Target, the chaperone NapD: MSHEQTEDEGYIGCIVGAVVQLKPDTATETGQQLAACAGVEIHGEDEQSRLVITMEAATSKAALKLTEQIQNMDGVLSVTPVYQHCEENQQQDQQGGWKWR
Starting binder, an antibody Fv made of a heavy chain (H:) and a light chain (L:): VH: QVQLLESGGKLVKPGGSLRLSCAASGFDDDGPHMIWIRQAPGKGLEWISYIGGFGSKTIYADSLMGRFTISRDNAKNSLYLQMNSLRTEDTAVYYCARRGVDPFGGLPMLLGFRHWGQGTLVTVSS VL: DIVMTQSPLSLPVTPGEPASISCRSSQSLYRRYTPTYFEWYLQKPGQSPQLLIYLVSNRNSGVPDRFSGSGSGTDFTLKISRVEAEDAGVYYCMQDVQTTITFGGGTKVEIK

Here is the predicted structure of the unmutated complex.
């Protein structure tokens, strides 16, 4: 890492971990719609229709937009972000992926 | 419109190395997963590796893990496959592919692998 | 890895007649919170593969409605209601519901 703050178009991205509460009576359908979204992965579930997800987007603005879209899905009661890491402008790297910092 | 173009395929001796590129155009920056697939002459399709949209997740077919490395440079809209310790059985046409995304469904829904390059031929021979 | 087994391996068809291709997975592709990423691809002679069907039964844009996909669990089918000369090529099924992606071995459709 040569610079901490540079404008750059590389692999810059934002990953947000969140807990999504689904309406129980449509949880399977809503969860499958959620899992089909670009940039979304489901990492865990419980018996109370809560899903642990990650959302990946190019920028923090795009991650926020995706969060809002998920909050507005029929069958989604809430989206609670629990983790965010954005590598904008400084961690761009030719190999892709994120780095510890 | 998304277009993919592979390059870098050539004749290489066994034990050699080669880096393939896949140049993409027309992507939005929220692009989904990309993969490498190969097809040996007269054979079927074989998946090689997968990379997430921002390079945070990489997966390899078991038989190829350790010799090949997938990477991505979103600033250049490019996907790469570094191939080391090449063997004659690695002779194939190599394709890159990317999932489609529905921009008008209210949510960015992943479709099938709608976008494929034309392929680049790698020949591993003495 | 999930093994995808296609049948038949070769399918000669008279133009205008129906065709049916089967794909069986070694384990169920159903996951509660994973879409059934099961897809059909056509590779015409000398061309790259092209997507026909995604999510079991959805036609990709530009694919004629004579193509239909169906199935669940371990058994999946691609049907062509009336085969045309342009449908010749090798058809592959594919799954992406687990960590690894696997293709079927292919079915060669020949127009007679």
């Amino acid at each position: 890492m040569s610079h901490e703050q540079t404008e750059d178009e590389g692999y810059i991205g934002c990953i947000v971990g969140a807990v999504v509460q689904l309406k129980p009576d449509t949880a399977t359908e809503t969860g499958q719609q959620l899992a089909a979204c670009a940039g979304v992965e489901i990492h865990g579930e419980d018996e109370q229709s809560r899903l642990v997800i990650t959302m990946e987007a190019a920028t923090s603005k795009a991650a926020l937009k995706l969060t809002e879209q998920i909050q507005n899905m029929d069958g989604v009661l809430s989206v609670t972000p629990v983790y965010q890491h954005c590598e904008e402008n400084q961690q761009q790297d030719q190999q892709g992926g994120w780095k510890w910092r | 419109q998304v277009q993919l173009l592979e390059s870098g395929g050539k004749l290489v001796k066994p034990g050699g190395s080669l880096r393939l590129s896949c140049a993409a155009s027309g992507f939005d920056d929220d692009g989904p997963h990309m993969i490498w697939i190969r097809q040996a002459p007269g054979k079927g399709l074989e998946w090689i590796s997968y990379i997430g949209g921002f390079g945070s997740k990489t997966i390899y077919a078991d038989s190829l893990m350790g010799r090949f490395t997938i990477s991505r440079d979103n600033a250049k809209n490019s996907l790469y496959l570094q191939m080391n310790s090449l063997r004659t059985e690695d002779t194939a046409v190599y394709y890159c592919a990317r999932r489609g995304v529905d921009p008008f469904g209210g949510l960015p829904m992943l479709l099938g692998f709608r976008h494929w390059g034309q392929g680049t031929l790698v020949t591993v021979s003495s | 890895d999930i093994v995808m087994t296609q049948s038949p391996l070769s399918l000669p068809v008279t133009p205008g007649e129906p065709a049916s291709i089967s794909c069986r997975s070694s384990q169920s592709l159903y996951r509660r919170y994973t879409p059934t990423y099961f897809e059909w691809y056509l590779q015409k002679p000398g061309q790259s593969p092209q997507l026909l069907i995604y999510l079991v039964s959805n036609r990709n844009s530009g694919v004629p409605d004579r193509f239909s996909g169906s199935g669940s669990g371990t058994d999946f089918t691609l049907k062509i209601s009336r085969v045309e000369a342009e449908d010749a090529g090798v058809y592959y099924c594919m799954q992406d519901v687990q960590t690894t992606i696997t293709f079927g071995g292919g079915t060669k459709v020949e127009i007679k």

NapD helps bacteria mature their periplasmic nitrate reductase. Structures and binding outcomes alike are predictions computed from modelled complexes of target and antibody; nothing here was measured. Residues are numbered sequentially along each chain, and every binder residue carries its H: or L: prefix.

The site combined a helix with neighboring strands and the loop between them. On the target's helix, Thr28, Gly31, Gln32, Ala35 and Ala36 faced the light chain. L:Arg31 and L:Arg32 each made a backbone hydrogen bond to Gln32, L:Arg32 also hydrogen-bonded to Thr28, L:Tyr33 packed against Thr28, Gly31, Ile42, Glu45 and Leu51, and L:Pro35 lay on Ala35 and Ala36. In the middle, the CDR-H3 loop ran along target residues 36 to 38, where H:Pro108 and H:Leu110 paired backbone to backbone with Ala38 and Ala36, while H:Leu107 packed on Cys37, Gln69 and Met73. At the far side, CDR-H2 met two acidic residues: H:Lys57 formed a salt bridge with Glu41, and H:Ser56 hydrogen-bonded to Glu56, on which H:Phe54 also packed.

The first variant, L:Y33H + L:P35I, changed two neighbors in CDR-L1. It was predicted to be severely damaging, so the starting design remained the running best. Tyr33 had covered a patch spanning helix and strands, and Pro35 had rested on the two alanines. With His33 and Ile35 the model found no reliable arrangement of the complex, so no new contacts can be read. One inference is that the smaller, more polar histidine ring filled the tyrosine's patch poorly, though the two replacements were not separated.

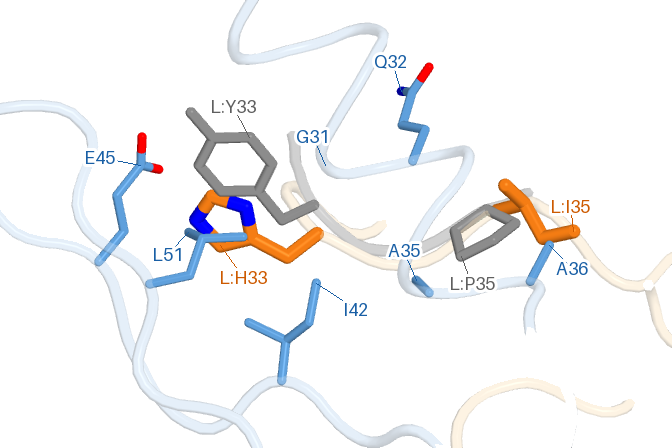
L:Y33H and L:P35I, with old side chains in gray, new ones in orange, and the target's Gly31, Gln32, Ala35, Ala36, Ile42, Glu45 and Leu51 in blue. Dashes in these pictures mark polar contacts in a single prediction; the text counts only contacts that most of the models share.

Next came H:G52S + H:L110K, one replacement in CDR-H2 and one in CDR-H3. This pair was predicted to boost binding and became the running best. Gly52 had made no lasting contact; Ser52 hydrogen-bonded to the target's Glu56. Lys110 kept the backbone pairing with Ala36 and the packing on Ala36, Cys37 and Ala38, and its side chain added a hydrogen bond to the backbone of Ala35. The antibody also shifted slightly, and the backbones of H:Gly53, H:Phe54 and H:Ser56 gained hydrogen bonds to Glu56. The likely benefit was added polar contact without loss of packing, but the credit belongs to the pair.

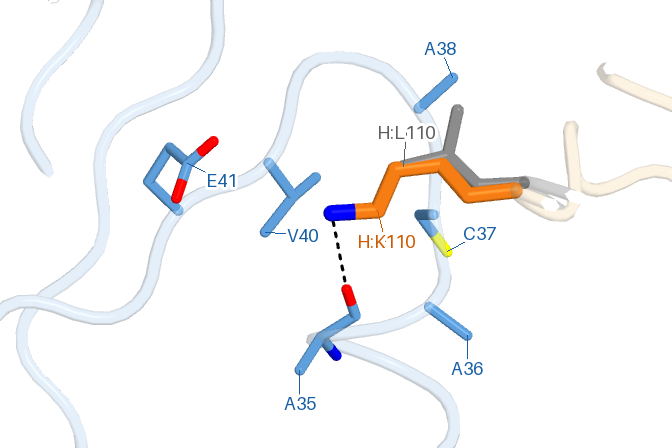
H:L110K beside the target's Ala35, Ala36, Cys37, Ala38, Val40 and Glu41.

The variant H:L107F + L:Y33L enlarged a CDR-H3 side chain and removed the ring from CDR-L1. It was expected to be a far weaker binder, and the running best stood. Leu107 had packed on Cys37, Gln69 and Met73, and Tyr33 on Thr28, Gly31, Glu45 and Leu51. Neither new side chain could be placed with confidence. Leucine is greasy but lacks tyrosine's flat ring and hydroxyl, which may have mattered here; the larger Phe107 may equally have been at fault.

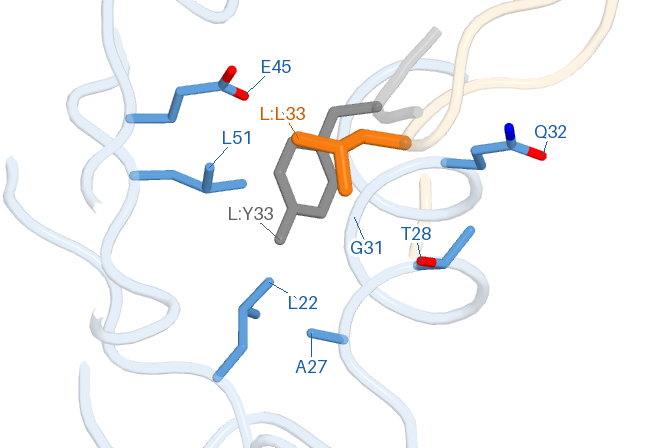
L:Y33L, laid onto the earlier design's position, near the target's Leu22, Ala27, Thr28, Gly31, Gln32, Glu45 and Leu51.

Three larger aromatic side chains arrived together in H:S52Y + H:P108F + L:Y33W, spread over CDR-H2, CDR-H3 and CDR-L1. The result was a large predicted loss, and nothing was carried forward. The replaced residues had supplied a hydrogen bond to Glu56 (Ser52), backbone pairing and packing at Ala38 (Pro108), and the helix-to-strand packing of Tyr33. The model gave no trustworthy placement for the replacements. Excess bulk is a reasonable suspicion, but it cannot be assigned to one position.

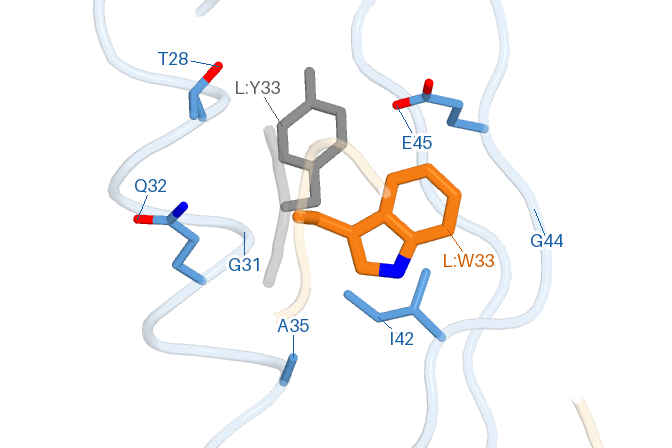
L:Y33W near the target's Thr28, Gly31, Gln32, Ala35, Ile42, Gly44 and Glu45.

H:G106Q + H:K110R altered both ends of the CDR-H3 stretch lying on the target. It was predicted to diminish binding drastically, leaving the running best unchanged. Gly106 had made a backbone hydrogen bond to Gln69, whereas Gln106 only grazed that residue. Arg110 kept the backbone pairing with Ala36, and its side chain hydrogen-bonded to the backbones of Cys37 and Val40, but the bond to Ala35 and the packing on Ala36, Cys37 and Ala38 were gone. Positive charge was retained, so charge alone was evidently not enough; arginine's bulkier end group may have fitted less well than lysine's.

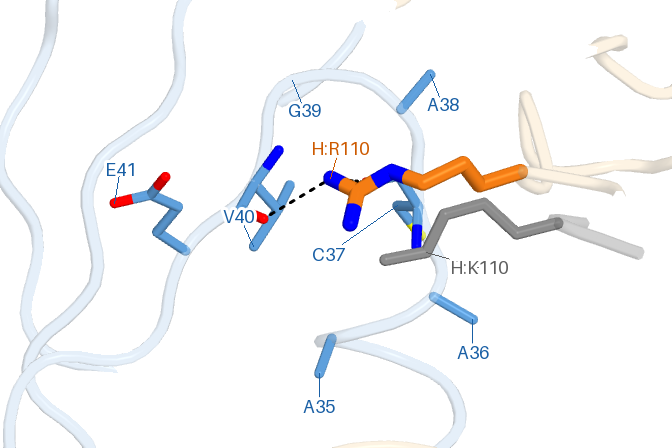
H:K110R beside the target's Ala35, Ala36, Cys37, Ala38, Gly39, Val40 and Glu41.

In H:L107V + H:K110H + L:Y33R, two CDR-H3 residues and the CDR-L1 tyrosine changed at once. Again the variant was expected to be a much weaker binder, and it was set aside. Three well-used contacts were at stake: Leu107 on Cys37, Gln69 and Met73; Lys110 along residues 35 to 38; and Tyr33 against helix and strands. None could be traced afterward, because the modelled complex was unreliable. Arginine at L:33 would exchange an aromatic surface for a long charged chain, a plausible but unisolated cause.

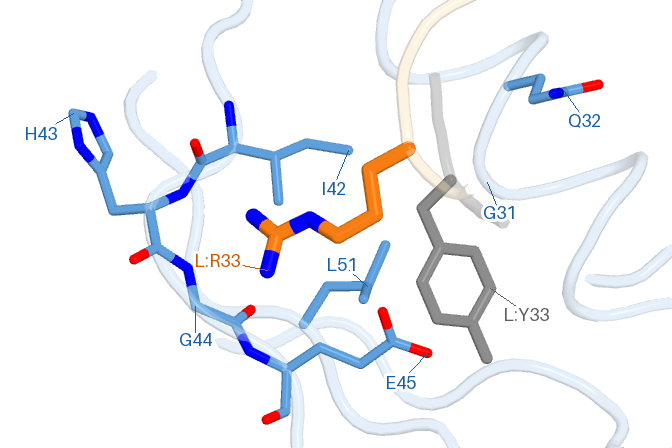
L:Y33R near the target's Gly31, Gln32, Ile42, His43, Gly44, Glu45 and Leu51.

H:L107I + L:Y33Q paired a subtle reshaping in CDR-H3 with a polar, ringless residue in CDR-L1. Here too the prediction was a heavy loss, and the running best held. Ile107 is nearly the same size and just as greasy as the leucine it replaced, while Gln33 gave up the whole ring that had packed on Thr28, Gly31, Glu45 and Leu51. That makes the glutamine the likelier culprit, though no contacts could be read with confidence to confirm it.

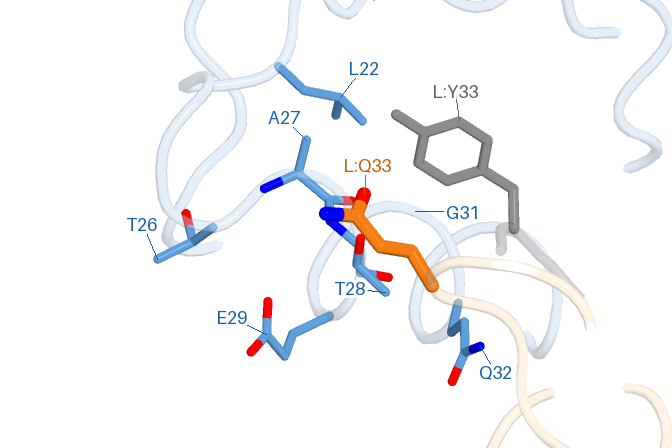
L:Y33Q, laid onto the earlier design's position, near the target's Leu22, Thr26, Ala27, Thr28, Glu29, Gly31 and Gln32.

The variant H:F54Y + L:Y37N added a hydroxyl at the tip of CDR-H2 and removed an aromatic ring at the end of CDR-L1. It was predicted to be severely damaging and was not kept. Tyr54 reproduced all of Phe54's contacts, namely the backbone hydrogen bond to Glu56 and the packing on Glu56, Ala57 and Ala58. Tyr37 had only grazed Ala35 and Ala36, and Asn37 touched nothing. Elsewhere, L:Arg31 lost its bond to Gln32 and L:Arg32 its packing on Thr28. The changes on the light-chain side hint that losing the ring at L:37 mattered more, but the contacts do not settle it.

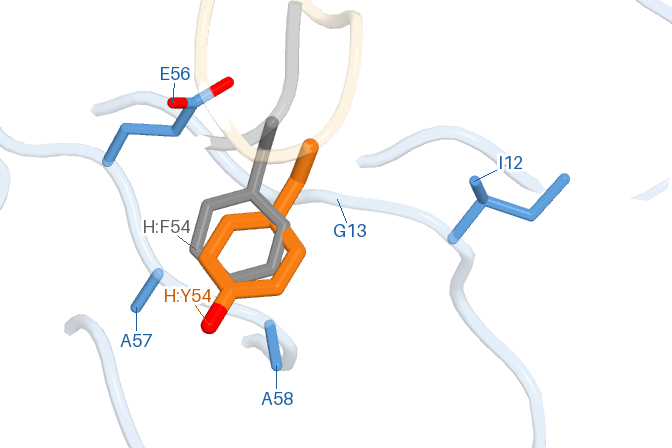
H:F54Y near the target's Ile12, Gly13, Glu56, Ala57 and Ala58.

H:Y50T + H:G53I replaced two CDR-H2 residues. The pair was predicted to be tolerated, with binding about the same, and the running best stayed in place. Tyr50 had only skimmed Glu41, and Thr50 did not reach the target. Ile53 gave up Gly53's backbone hydrogen bond to Glu56 but packed on that same residue. Lys110 also lost its side-chain bond to Ala35's backbone. These small gains and losses may simply have offset one another.

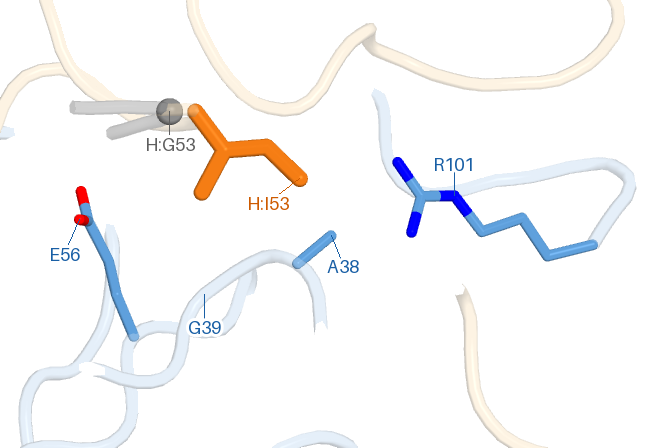
H:G53I near the target's Ala38, Gly39, Glu56 and Arg101.

Two replacements met earlier with other partners were combined in H:F54Y + H:L107I. The combination was predicted to be advantageous and became the running best. Tyr54 again matched Phe54's contacts, and Ile107 kept the packing on Cys37, Gln69 and Met73. Around them, H:Met109 began to pack on Cys37 and Lys110's side chain gained a hydrogen bond to the backbone of Val40, while H:Pro108 lost its packing on Ala38. The direct contacts barely changed, so they do not explain the gain. The result does show that neither replacement is harmful in every setting, which throws more suspicion on their earlier partners, L:Y33Q and L:Y37N.

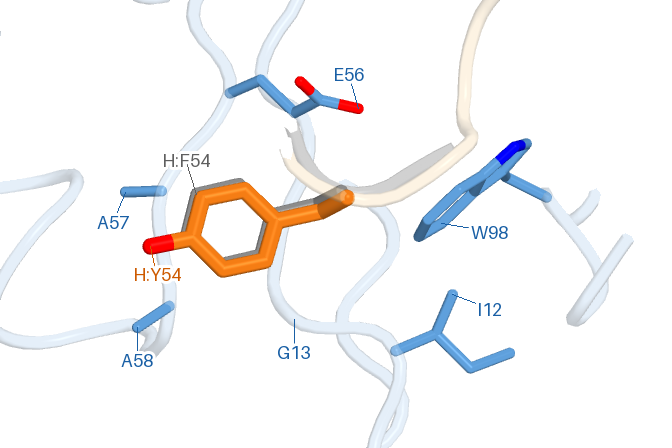
H:F54Y near the target's Ile12, Gly13, Glu56, Ala57, Ala58 and Trp98.

H:G106L + H:K110I placed two greasy side chains in CDR-H3. A large predicted loss followed, and the running best was retained. Leu106 preserved the backbone hydrogen bond to Gln69. Ile110 kept the backbone pairing with Ala36 and some packing on Ala36 and Ala38, but lost the contact with Cys37 and both side-chain hydrogen bonds, to the backbones of Ala35 and Val40. An uncharged side chain cannot replace those bonds, a likely part of the loss, although Leu106 may have contributed.

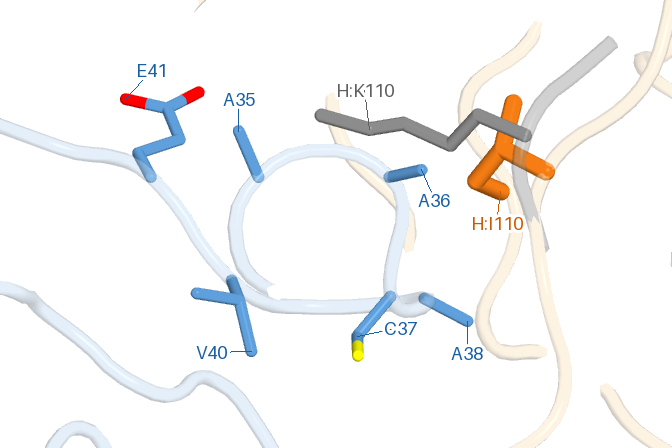
H:K110I beside the target's Ala35, Ala36, Cys37, Ala38, Val40 and Glu41.

H:S56F + H:K57R + L:Y37W changed two adjacent CDR-H2 residues and the last contact position of CDR-L1. Together they were predicted to boost binding, and the variant became the running best. Ser56 had hydrogen-bonded to Glu56 and packed on Ile15 and Glu56. Phe56 gave up those hydrogen bonds but spread over Gly13, Cys14, Ile15, Glu56, His85 and Glu87. Arg57 maintained the salt bridge with Glu41 and also packed on His43, and Trp37 packed on Ala36 where Tyr37 had merely brushed it. Broader aromatic coverage with the charge pairing intact is the probable reason, shared among three replacements.

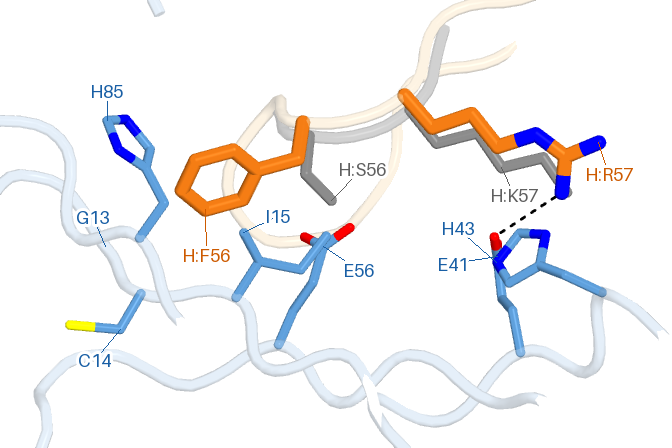
H:S56F and H:K57R near the target's Gly13, Cys14, Ile15, Glu41, His43, Glu56 and His85.

In H:Y54F + H:V101T + L:T34S, each replacement was small, and one fell in each of CDR-H2, CDR-H3 and CDR-L1. Predicted binding was essentially level, so the running best did not change. Phe54 kept the packing on Gly13, Glu56, Ala57 and Ala58 and the backbone bond to Glu56. Thr101 just reached Ala38, and Ser34 gained a backbone hydrogen bond to Gln32. Ile107 exchanged packing on Ile70 for packing on Leu66. The hydroxyl on Tyr54 therefore appeared to matter little, unless the other changes masked its loss.

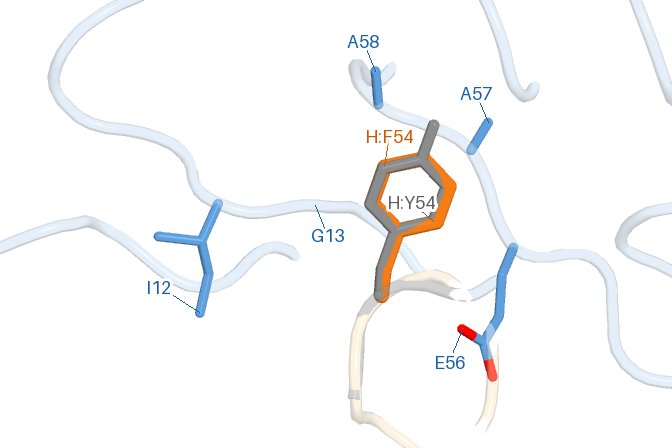
H:Y54F near the target's Ile12, Gly13, Glu56, Ala57 and Ala58.

The variant H:Y54F + H:F56W + H:D102E enlarged the new aromatic residue in CDR-H2 and lengthened an acidic one in CDR-H3. It was predicted to be damaging, and the running best survived. Trp56 contacted the same six target residues as Phe56, and neither Asp102 nor Glu102 made a lasting contact. Phe54 packed on Tyr11 rather than Gly13, and Ile107 lost Ile70. That last loss had also accompanied the level result just before, so the contacts leave this drop unexplained.

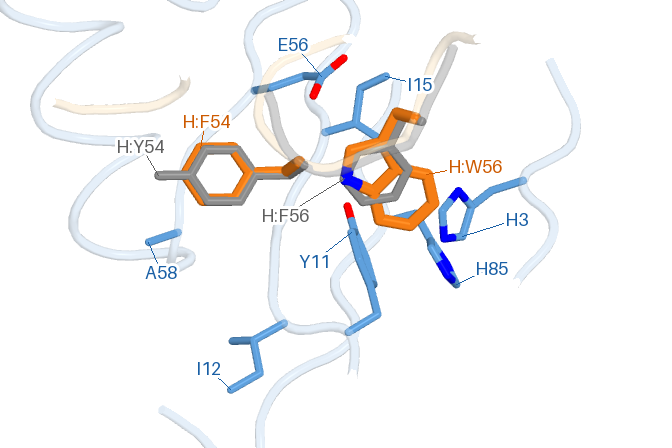
H:F56W and H:Y54F near the target's His3, Tyr11, Ile12, Ile15, Glu56, Ala58 and His85.

H:P32Y + L:Y33I introduced a ring in CDR-H1 and removed one from CDR-L1. It was expected to be a weaker binder and was not adopted. Tyr32 packed on Ala38, which Pro32 had not touched. Ile33 kept Ala27, Glu45 and Leu51 and added Ser49 and a backbone bond to Glu45, but lost Thr28 and Gly31 on the helix. The antibody shifted, and although L:Arg32 gained several hydrogen bonds, Ile107 lost Gln69, Ile70 and Met73. The smaller, ringless side chain at L:33 may have held the helix less well, but H:P32Y could also have contributed.

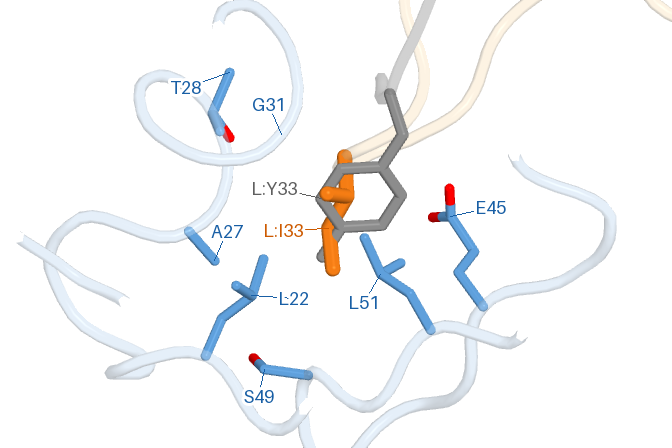
L:Y33I near the target's Leu22, Ala27, Thr28, Gly31, Glu45, Ser49 and Leu51.

The overall best was therefore the variant that brought in H:S56F + H:K57R + L:Y37W, on top of the earlier H:G52S + H:L110K and H:F54Y + H:L107I. It was predicted to be a far stronger binder than the starting design.

Final design: VH: QVQLLESGGKLVKPGGSLRLSCAASGFDDDGPHMIWIRQAPGKGLEWISYISGYGFRTIYADSLMGRFTISRDNAKNSLYLQMNSLRTEDTAVYYCARRGVDPFGGIPMKLGFRHWGQGTLVTVSS VL: DIVMTQSPLSLPVTPGEPASISCRSSQSLYRRYTPTWFEWYLQKPGQSPQLLIYLVSNRNSGVPDRFSGSGSGTDFTLKISRVEAEDAGVYYCMQDVQTTITFGGGTKVEIK

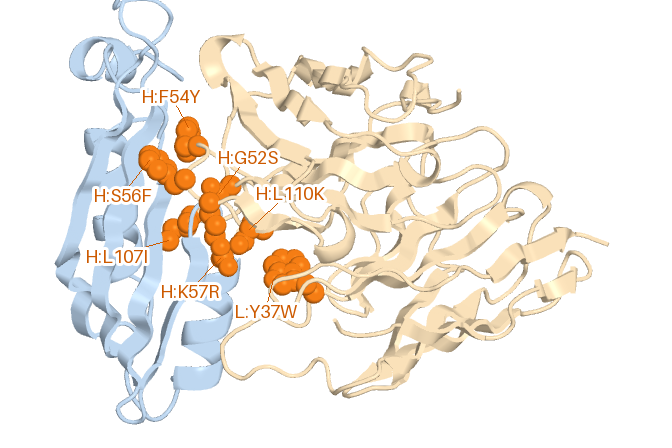
The whole final complex, with the target in pale blue, the binder in pale orange, and the side chains that differ from the start as orange spheres.

For this target, the predictions favor an antibody that grips three areas at once. Against the helix and nearby strands, they favor tyrosine at L:33. Histidine, leucine, tryptophan, arginine, glutamine and isoleucine all appeared there in losing variants, always with companions, so the pattern is strong but not isolated. Beside it, proline at L:35 and an aromatic residue at L:37, tryptophan in the best design, suit the small alanines.

Along target residues 35 to 40, lysine at H:110 is favored because it combines packing with side-chain bonds to the target's backbone. Arginine, histidine and isoleucine there all came with large predicted losses, though never alone. Leucine or isoleucine serves at H:107, where phenylalanine and valine appeared only in failing combinations. Glycine at H:106 and proline at H:108 are the cautious choices, since their replacements were likewise tried only in company.

Across the acidic strands, the predictions favor a positive charge at H:57 to pair with Glu41, a small polar serine at H:52 near Glu56, and phenylalanine at H:56 to cover Gly13 through Ile15 and His85. Tyrosine and phenylalanine look nearly interchangeable at H:54. Extra bulk deserves caution: tryptophan at H:56 made the same contacts, yet the variant carrying it was predicted to bind less well.